Student: The target is an ADP-ribosyl cyclase/cyclic ADP-ribose hydrolase from rosids, possibly just one domain of it.

Target sequence: MAFPIHQGVSFSSSTPQWDYDVFLSFRGEDTRNGFTGHLYQALCDNGINTFIDNDLQRGEEISVELVKAIKSSMISIIIFSQNYAFSSWCLEELVEILNCKQNGQLVLPVFYKVDPSKVRKQEGKFKLAMAKHENKFKNNTEKVQRWRAALNEAASLSGWHYEDGYVSNN

Starting minibinder: MSAEERFREVIRRILERGGSPEEMWEAFREEAAKLPPPPESEESRRRELAIVVRFLKSLVELQRRRR

In silico complex, binder last:
Amino acid sequence: MAFPIHQGVSFSSSTPQWDYDVFLSFRGEDTRNGFTGHLYQALCDNGINTFIDNDLQRGEEISVELVKAIKSSMISIIIFSQNYAFSSWCLEELVEILNCKQNGQLVLPVFYKVDPSKVRKQEGKFKLAMAKHENKFKNNTEKVQRWRAALNEAASLSGWHYEDGYVSNN
Amino acid sequence: MSAEERFREVIRRILERGGSPEEMWEAFREEAAKLPPPPESEESRRRELAIVVRFLKSLVELQRRRR
């Protein structure tokens, strides 16, 4: 005869749940009022707890709160758009997202009207963005090289290429 | 059969065999590659977004069951 297990040994079962189902990394200038905003709303309408940052208060370094949000998200969606890499904030987010991938989080790149190879190889707009960072951070080349490696790694993952609404891979 | 119904079938097949989130993503990509380019219209764009959201919902459910 078994008595109830609920005698207070494991109250909340340590609530190993995530704070968010989805974290969205994106360049607000490119997609906030279009693709990303529509995706965010549709995810929320379907009960998917989604983190979306207010890019109006963005600095150059990510906050502890942002890092915690990334670490506590089941899935990170990276929306690569033409001006993504011009934002050091976005690049710092990207580095942290890839660090968390090692802990079992799923990372899904979306190539919104950009060629995945241009992201992976830092060509076109991505070349211009990285040249700007190299000049601005010439006394910290390790930071810029870390950003280059992150773009290369993320763009090598299987991802969604949104140009005509079809998924494409590497 | 509509594009939405085809993607629902892909999702159902992966869930029935206990597939991983990665397998779901690959199956989704493979099915999407078989479709002709959609017409450029607001209705077509709304349909595509709905498909993507349904896929993400299924993916979140699989990831929740994983942990």

Tutor: Nothing here is measured; every structure and every effect on binding is a model's prediction.

Student: True or false: swapping the binder's leucine 59 to proline weakens its predicted binding.

Tutor: True, it is predicted to become far weaker. Leu59, in the binder's third helix, rests against the target's Ile75 and Leu106, whereas the proline variant has no reliable placement on the target. Proline lacks the backbone hydrogen that a helix needs, so it probably distorts the helix as well as removing a hydrophobic contact. The starting design remains our baseline.

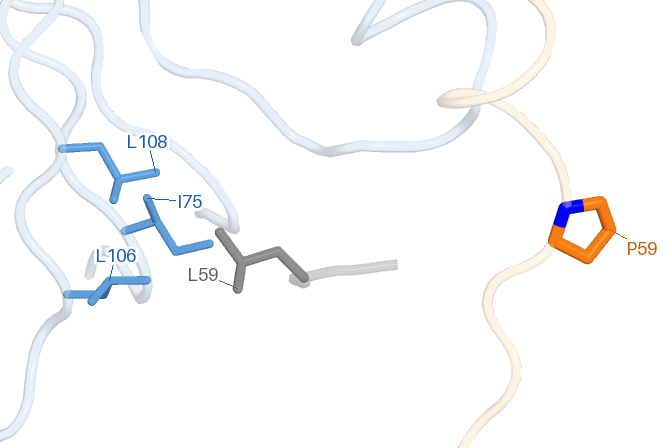
Leucine 59 to proline, overlaid on the baseline pose, with the old side chain gray, the new one orange, and target Ile75, Leu106 and Leu108 blue. Here and below, any dashes link polar atoms that lie close in one sampled model; some don't hold up in repeat predictions, and the text doesn't count them.

Student: Does leucine 56 to glutamate reduce the modelled affinity?

Tutor: Yes, modelled affinity falls sharply. Leu56, also in the third helix, lies against the target's Leu43 and Ile77, and with glutamate no convincing complex emerges. Burying a charge among those oily side chains is likely to be costly. Leucine stays.

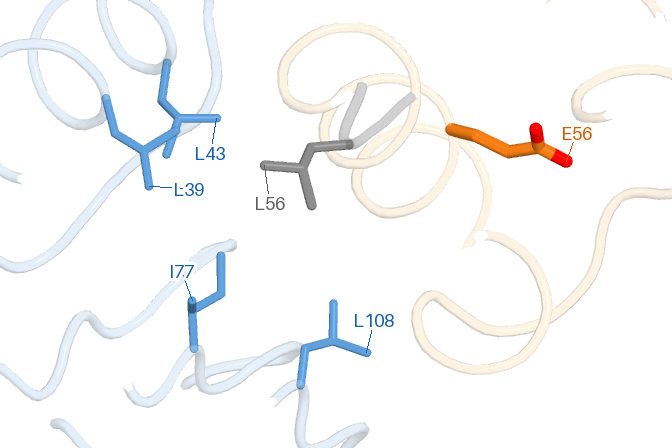
Leucine 56 to glutamate, overlaid on the baseline pose beside target Leu39, Leu43, Ile77 and Leu108.

Student: Imagine the baseline with two swaps, phenylalanine 28 to tyrosine and leucine 59 to isoleucine. How would its affinity compare?

Tutor: Predicted affinity is comparable. The binder shifts, and its position 28, in the second helix, trades the target's Val167 for Trp160. Ile59 still meets target Leu106 but loses Ile75. Both swaps are chemically mild, though their separate effects are unknown. Neither is kept.

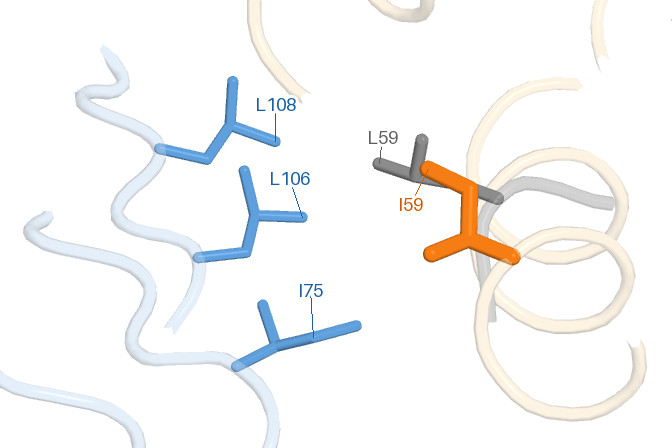
Leucine 59 to isoleucine, with target Ile75, Leu106 and Leu108.

Student: Describe how the tryptophan 25 to asparagine variant binds compared with the baseline.

Tutor: It is predicted to bind far more weakly. From the second helix, Trp25 covers the target's Leu108, Gly159 and Trp160 and hydrogen-bonds to the backbone of its Ser158. With asparagine, the binder's placement becomes uncertain. A small polar side chain presumably cannot replace that broad ring, so tryptophan stays.

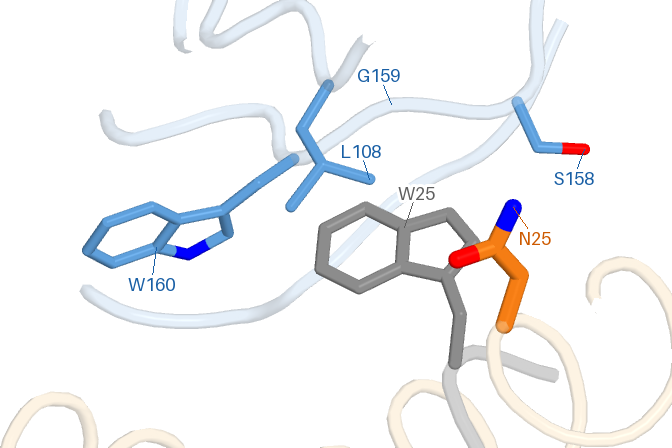
Tryptophan 25 to asparagine, overlaid on the baseline pose beside target Leu108, Ser158, Gly159 and Trp160.

Student: True or false: leucine 35 to asparagine makes this a weaker binder in the predictions.

Tutor: False; predicted binding barely shifts. Leu35, in a binder loop, leans on the target's Tyr166, while Asn35 finds no lasting partner. That contact appears dispensable, and the baseline is unchanged.

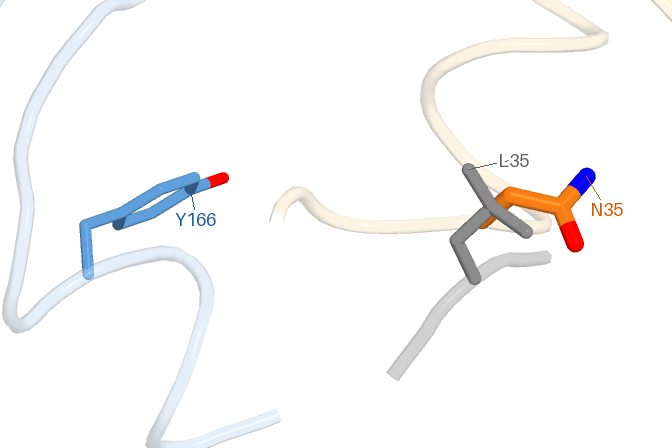
Leucine 35 to asparagine, with target Tyr166.

Student: Does valine 52 to phenylalanine reduce the computed affinity?

Tutor: No, computed affinity rises greatly. Val52, in the third helix, reaches only the target's Trp160, but Phe52 also reaches its Leu39 and Ile77. The ring seems to fill hydrophobic space that valine leaves empty. Elsewhere, binder Lys57 gains contact with target Asn46, and binder Arg64 hydrogen-bonds to the backbone of target Gly47. This becomes the baseline.

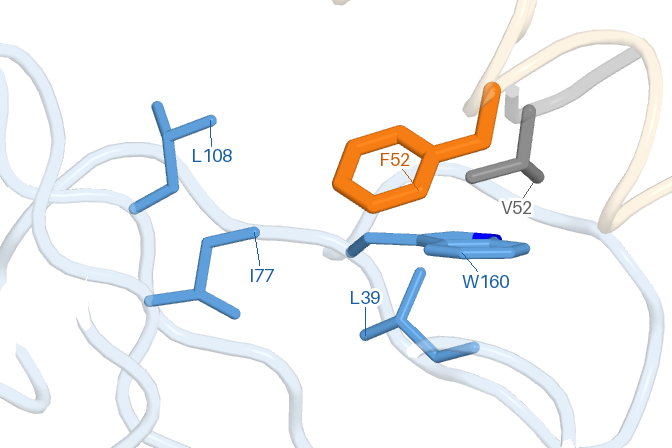
Valine 52 to phenylalanine, with target Leu39, Ile77, Leu108 and Trp160.

Student: Imagine a version that differs from this baseline only by leucine 56 to serine. How would its affinity compare?

Tutor: Its expected affinity is lower. Leu56 here presses against the target's Leu43, whereas serine only grazes that residue and the neighbouring Ile75, Ile77 and Leu108. Other contacts rearrange: binder Phe52 gains target Val110, for example, while binder Glu22 loses target Leu106. Together with the glutamate result, this suggests that position 56 needs nonpolar bulk. We keep leucine.

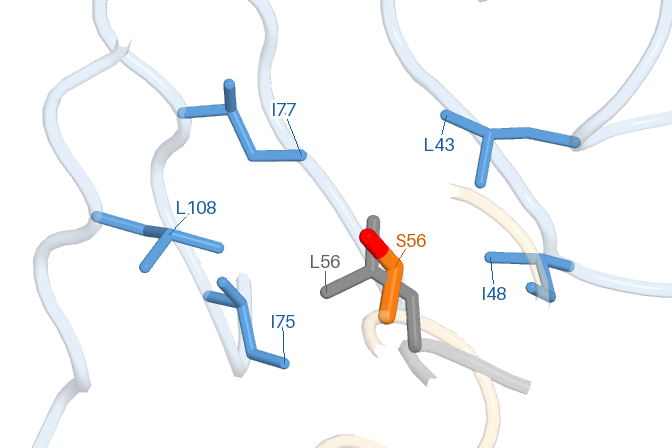
Leucine 56 to serine, with target Leu43, Ile48, Ile75, Ile77 and Leu108.

Student: Describe how the binder fares with its glutamate 48 swapped to isoleucine.

Tutor: It is predicted to bind more tightly than the baseline. Both side chains sit against the target's Trp160 from the third helix, but a hydrocarbon plausibly suits that ring better than a carboxylate does. The binder also resettles. Its Arg29 hydrogen-bonds to the backbone of target Gly159, and its Leu56 and Leu59 reach target Ile77 and Ile75 respectively, although its Phe52 lets go of Ile77. The swap joins the baseline.

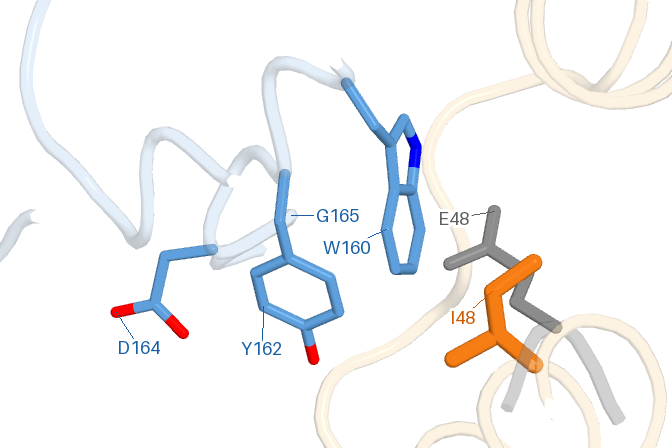
Glutamate 48 to isoleucine, with target Trp160, Tyr162, Asp164 and Gly165.

Student: True or false: proline 38 to phenylalanine weakens modelled binding.

Tutor: False; modelled binding hardly moves. Pro38, in the binder's loop, only brushes the target's Gly165. Phe38 makes a backbone-to-backbone hydrogen bond with that glycine and lies against target Val167, while binder Pro37 picks up target Tyr166. These added contacts don't explain the flat result, and the baseline stands.

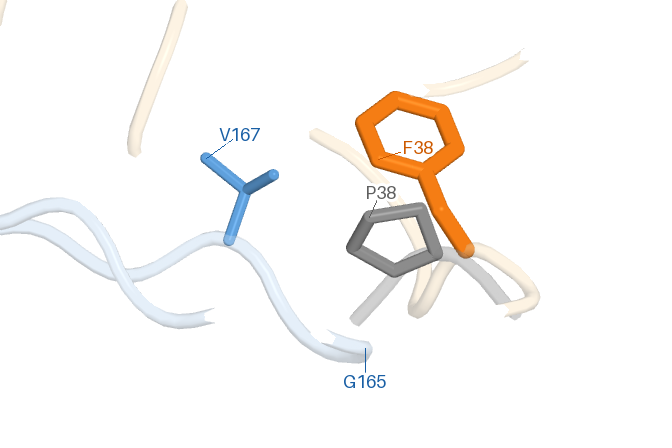
Proline 38 to phenylalanine, with target Gly165 and Val167.

Student: Does pairing proline 38 to phenylalanine with glutamine 63 to leucine reduce predicted affinity?

Tutor: No, predicted affinity increases. Near the end of the third helix, Gln63 contacts the target's Met74, and Leu63 adds its Ile75. Phe38 now only skims target Gly165 and Tyr166. Binder Arg45 gains a salt bridge with target Asp164, while binder Arg64 leaves Met74. Since Phe38 alone changes little, leucine on this hydrophobic patch is the likelier cause, though the two could cooperate. Both enter the baseline.

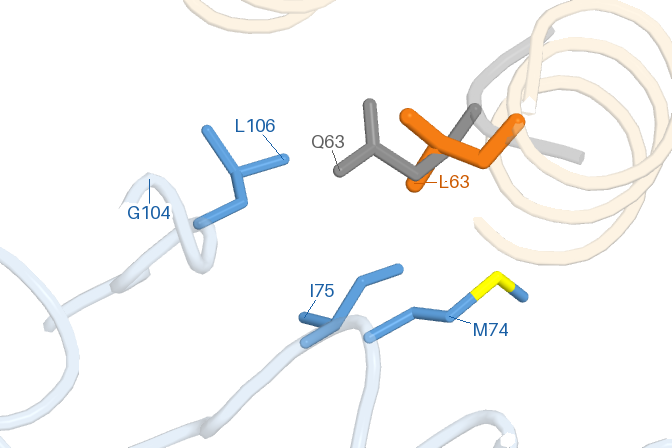
Glutamine 63 to leucine, with target Met74, Ile75, Gly104 and Leu106.

Student: Imagine changing only glutamate 30 to valine. How would affinity compare with the baseline?

Tutor: Computed affinity is roughly unchanged. Position 30 is in the binder's second helix, and neither side chain holds a consistent contact with the target, which probably explains the indifference. Glutamate stays.

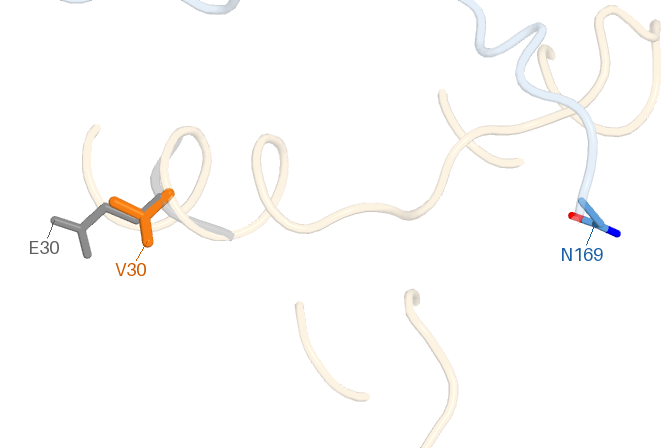
Glutamate 30 to valine, with target Asn169.

Student: Describe how a variant with phenylalanine 52 to arginine and leucine 59 to phenylalanine binds relative to the baseline.

Tutor: It is expected to bind far more weakly. Phe52 nestles among the target's Phe35, Leu39, Val110 and Trp160, of which arginine retains only Trp160. Phe59 keeps target Leu106 but loses Ile75. The binder moves, carrying its Trp25 away from target Ser158 and Gly159 toward Ile75, Leu106 and the Val107 backbone. A charge in the hydrophobic pocket is a plausible cause, but this step cannot separate that from the larger ring at 59. Neither swap is kept.

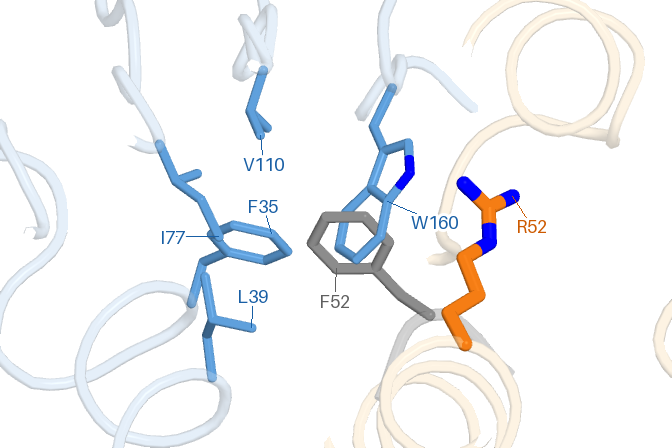
Phenylalanine 52 to arginine, with target Phe35, Leu39, Ile77, Val110 and Trp160.

Student: True or false: swapping the binder's isoleucine 48 to leucine weakens predicted binding.

Tutor: False; the prediction is about the same. Isoleucine touches the target's Trp160 and Tyr162, while leucine keeps just Tyr162. Either aliphatic shape seems acceptable beside these rings, and the baseline retains isoleucine.

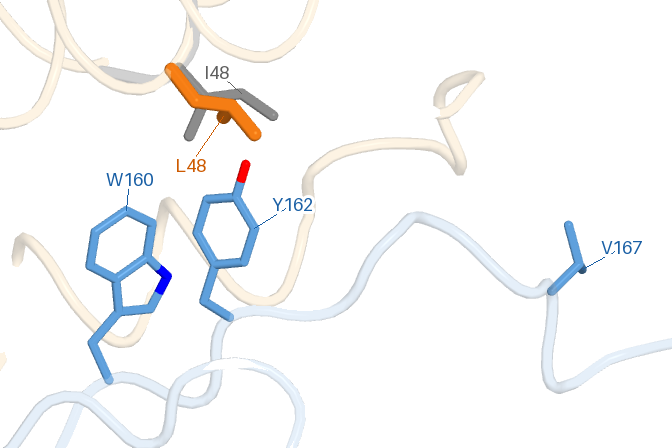
Isoleucine 48 to leucine, with target Trp160, Tyr162 and Val167.

Student: Does glutamate 26 to glutamine reduce the modelled affinity?

Tutor: No, modelled affinity seems steady. Either residue, on the binder's second helix, only grazes the target's Ser158, so the charge appears to matter little there. The baseline is unchanged.

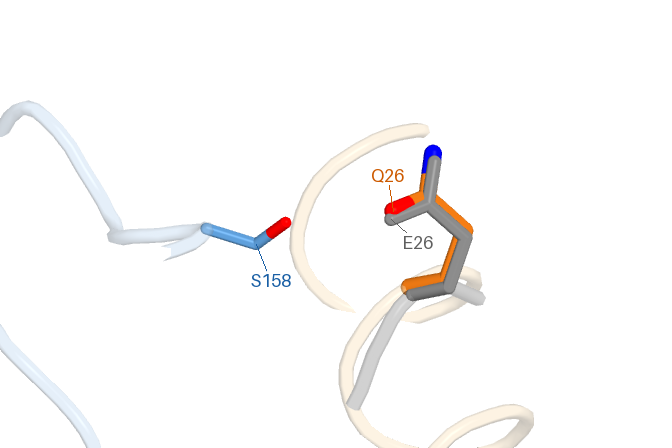
Glutamate 26 to glutamine, with target Ser158.

Student: Imagine the baseline with phenylalanine 38 to leucine and glutamate 42 to arginine. How would its affinity compare?

Tutor: It is predicted to be comparable. The backbone of Leu38 hydrogen-bonds to that of target Gly165, which Phe38 only brushes. Early in the third helix, Arg42 gives up glutamate's faint contact with target His38. The salt bridge from binder Arg45 to target Asp164 also disappears. These changes may be minor or may cancel, and neither swap is carried forward.

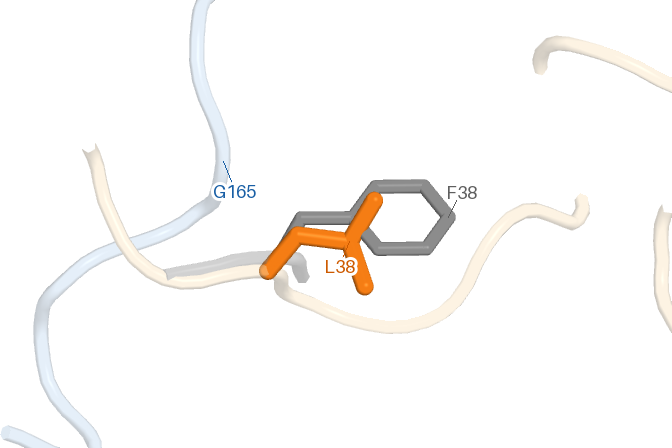
Phenylalanine 38 to leucine, with target Gly165.

Student: Describe how the leucine 63 to phenylalanine variant binds compared with the baseline.

Tutor: It is predicted to bind more weakly. Phe63 keeps the target's Met74 but trades Ile75 for Leu106. Binder Val53 gains target Asn46, but the binder's Arg45, Arg64 and Arg67 lose their respective contacts with target Asp164, Gly47 and Trp18. The ring may be too bulky to sit as leucine does, so shape seems to count alongside hydrophobicity. Leucine stays.

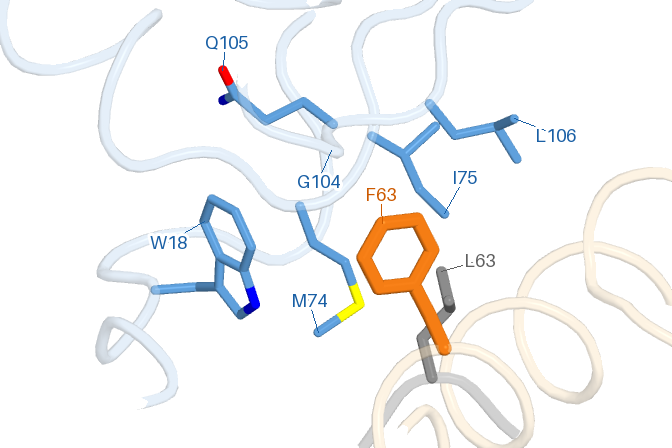
Leucine 63 to phenylalanine, with target Trp18, Met74, Ile75 and Leu106.

Student: Which design ranks highest overall?

Tutor: The one combining proline 38 to phenylalanine, glutamate 48 to isoleucine, valine 52 to phenylalanine and glutamine 63 to leucine. Its predicted binding is far better than the starting design's, and its interface is modelled with confidence.

Its sequence is: MSAEERFREVIRRILERGGSPEEMWEAFREEAAKLPPFPESEESRRRILAIFVRFLKSLVELLRRRR

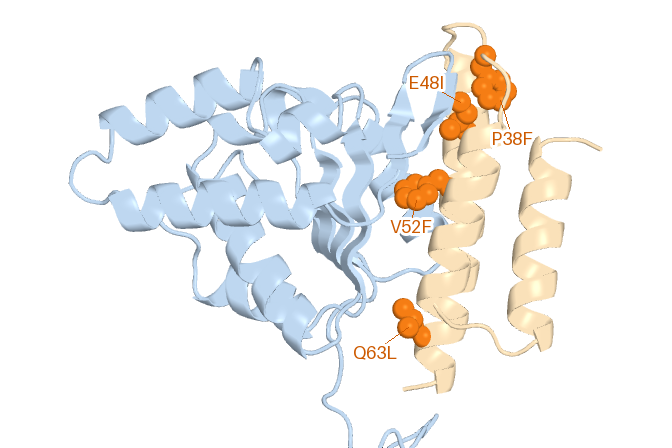
The whole final complex, with the target pale blue, the binder pale orange and the side chains that differ from the start as orange spheres.

Student: What does this target want from a binder?

Tutor: The predictions favor a well-fitted hydrophobic face on the binder's third helix. That means phenylalanine at 52 for the target pocket of Phe35, Leu39, Val110 and Trp160, and isoleucine or leucine at 48 near target Trp160 and Tyr162. Leucines at 56, 59 and 63 continue that face across the target's Leu43, Ile77, Ile75, Leu106 and Met74. From the second helix, they favor Trp25, with its broad ring and its hydrogen bond to the target's Ser158 backbone.

Binder positions 26, 30, 35 and 38 appear tolerant of the swaps tried, and extra loop contacts need not help. The predictions argue against a charged or small polar residue at 56, proline at 59, asparagine at 25, phenylalanine at 63, and the pairing of arginine at 52 with phenylalanine at 59. They favor intact helices whose nonpolar side chains are sized to the spaces the target offers.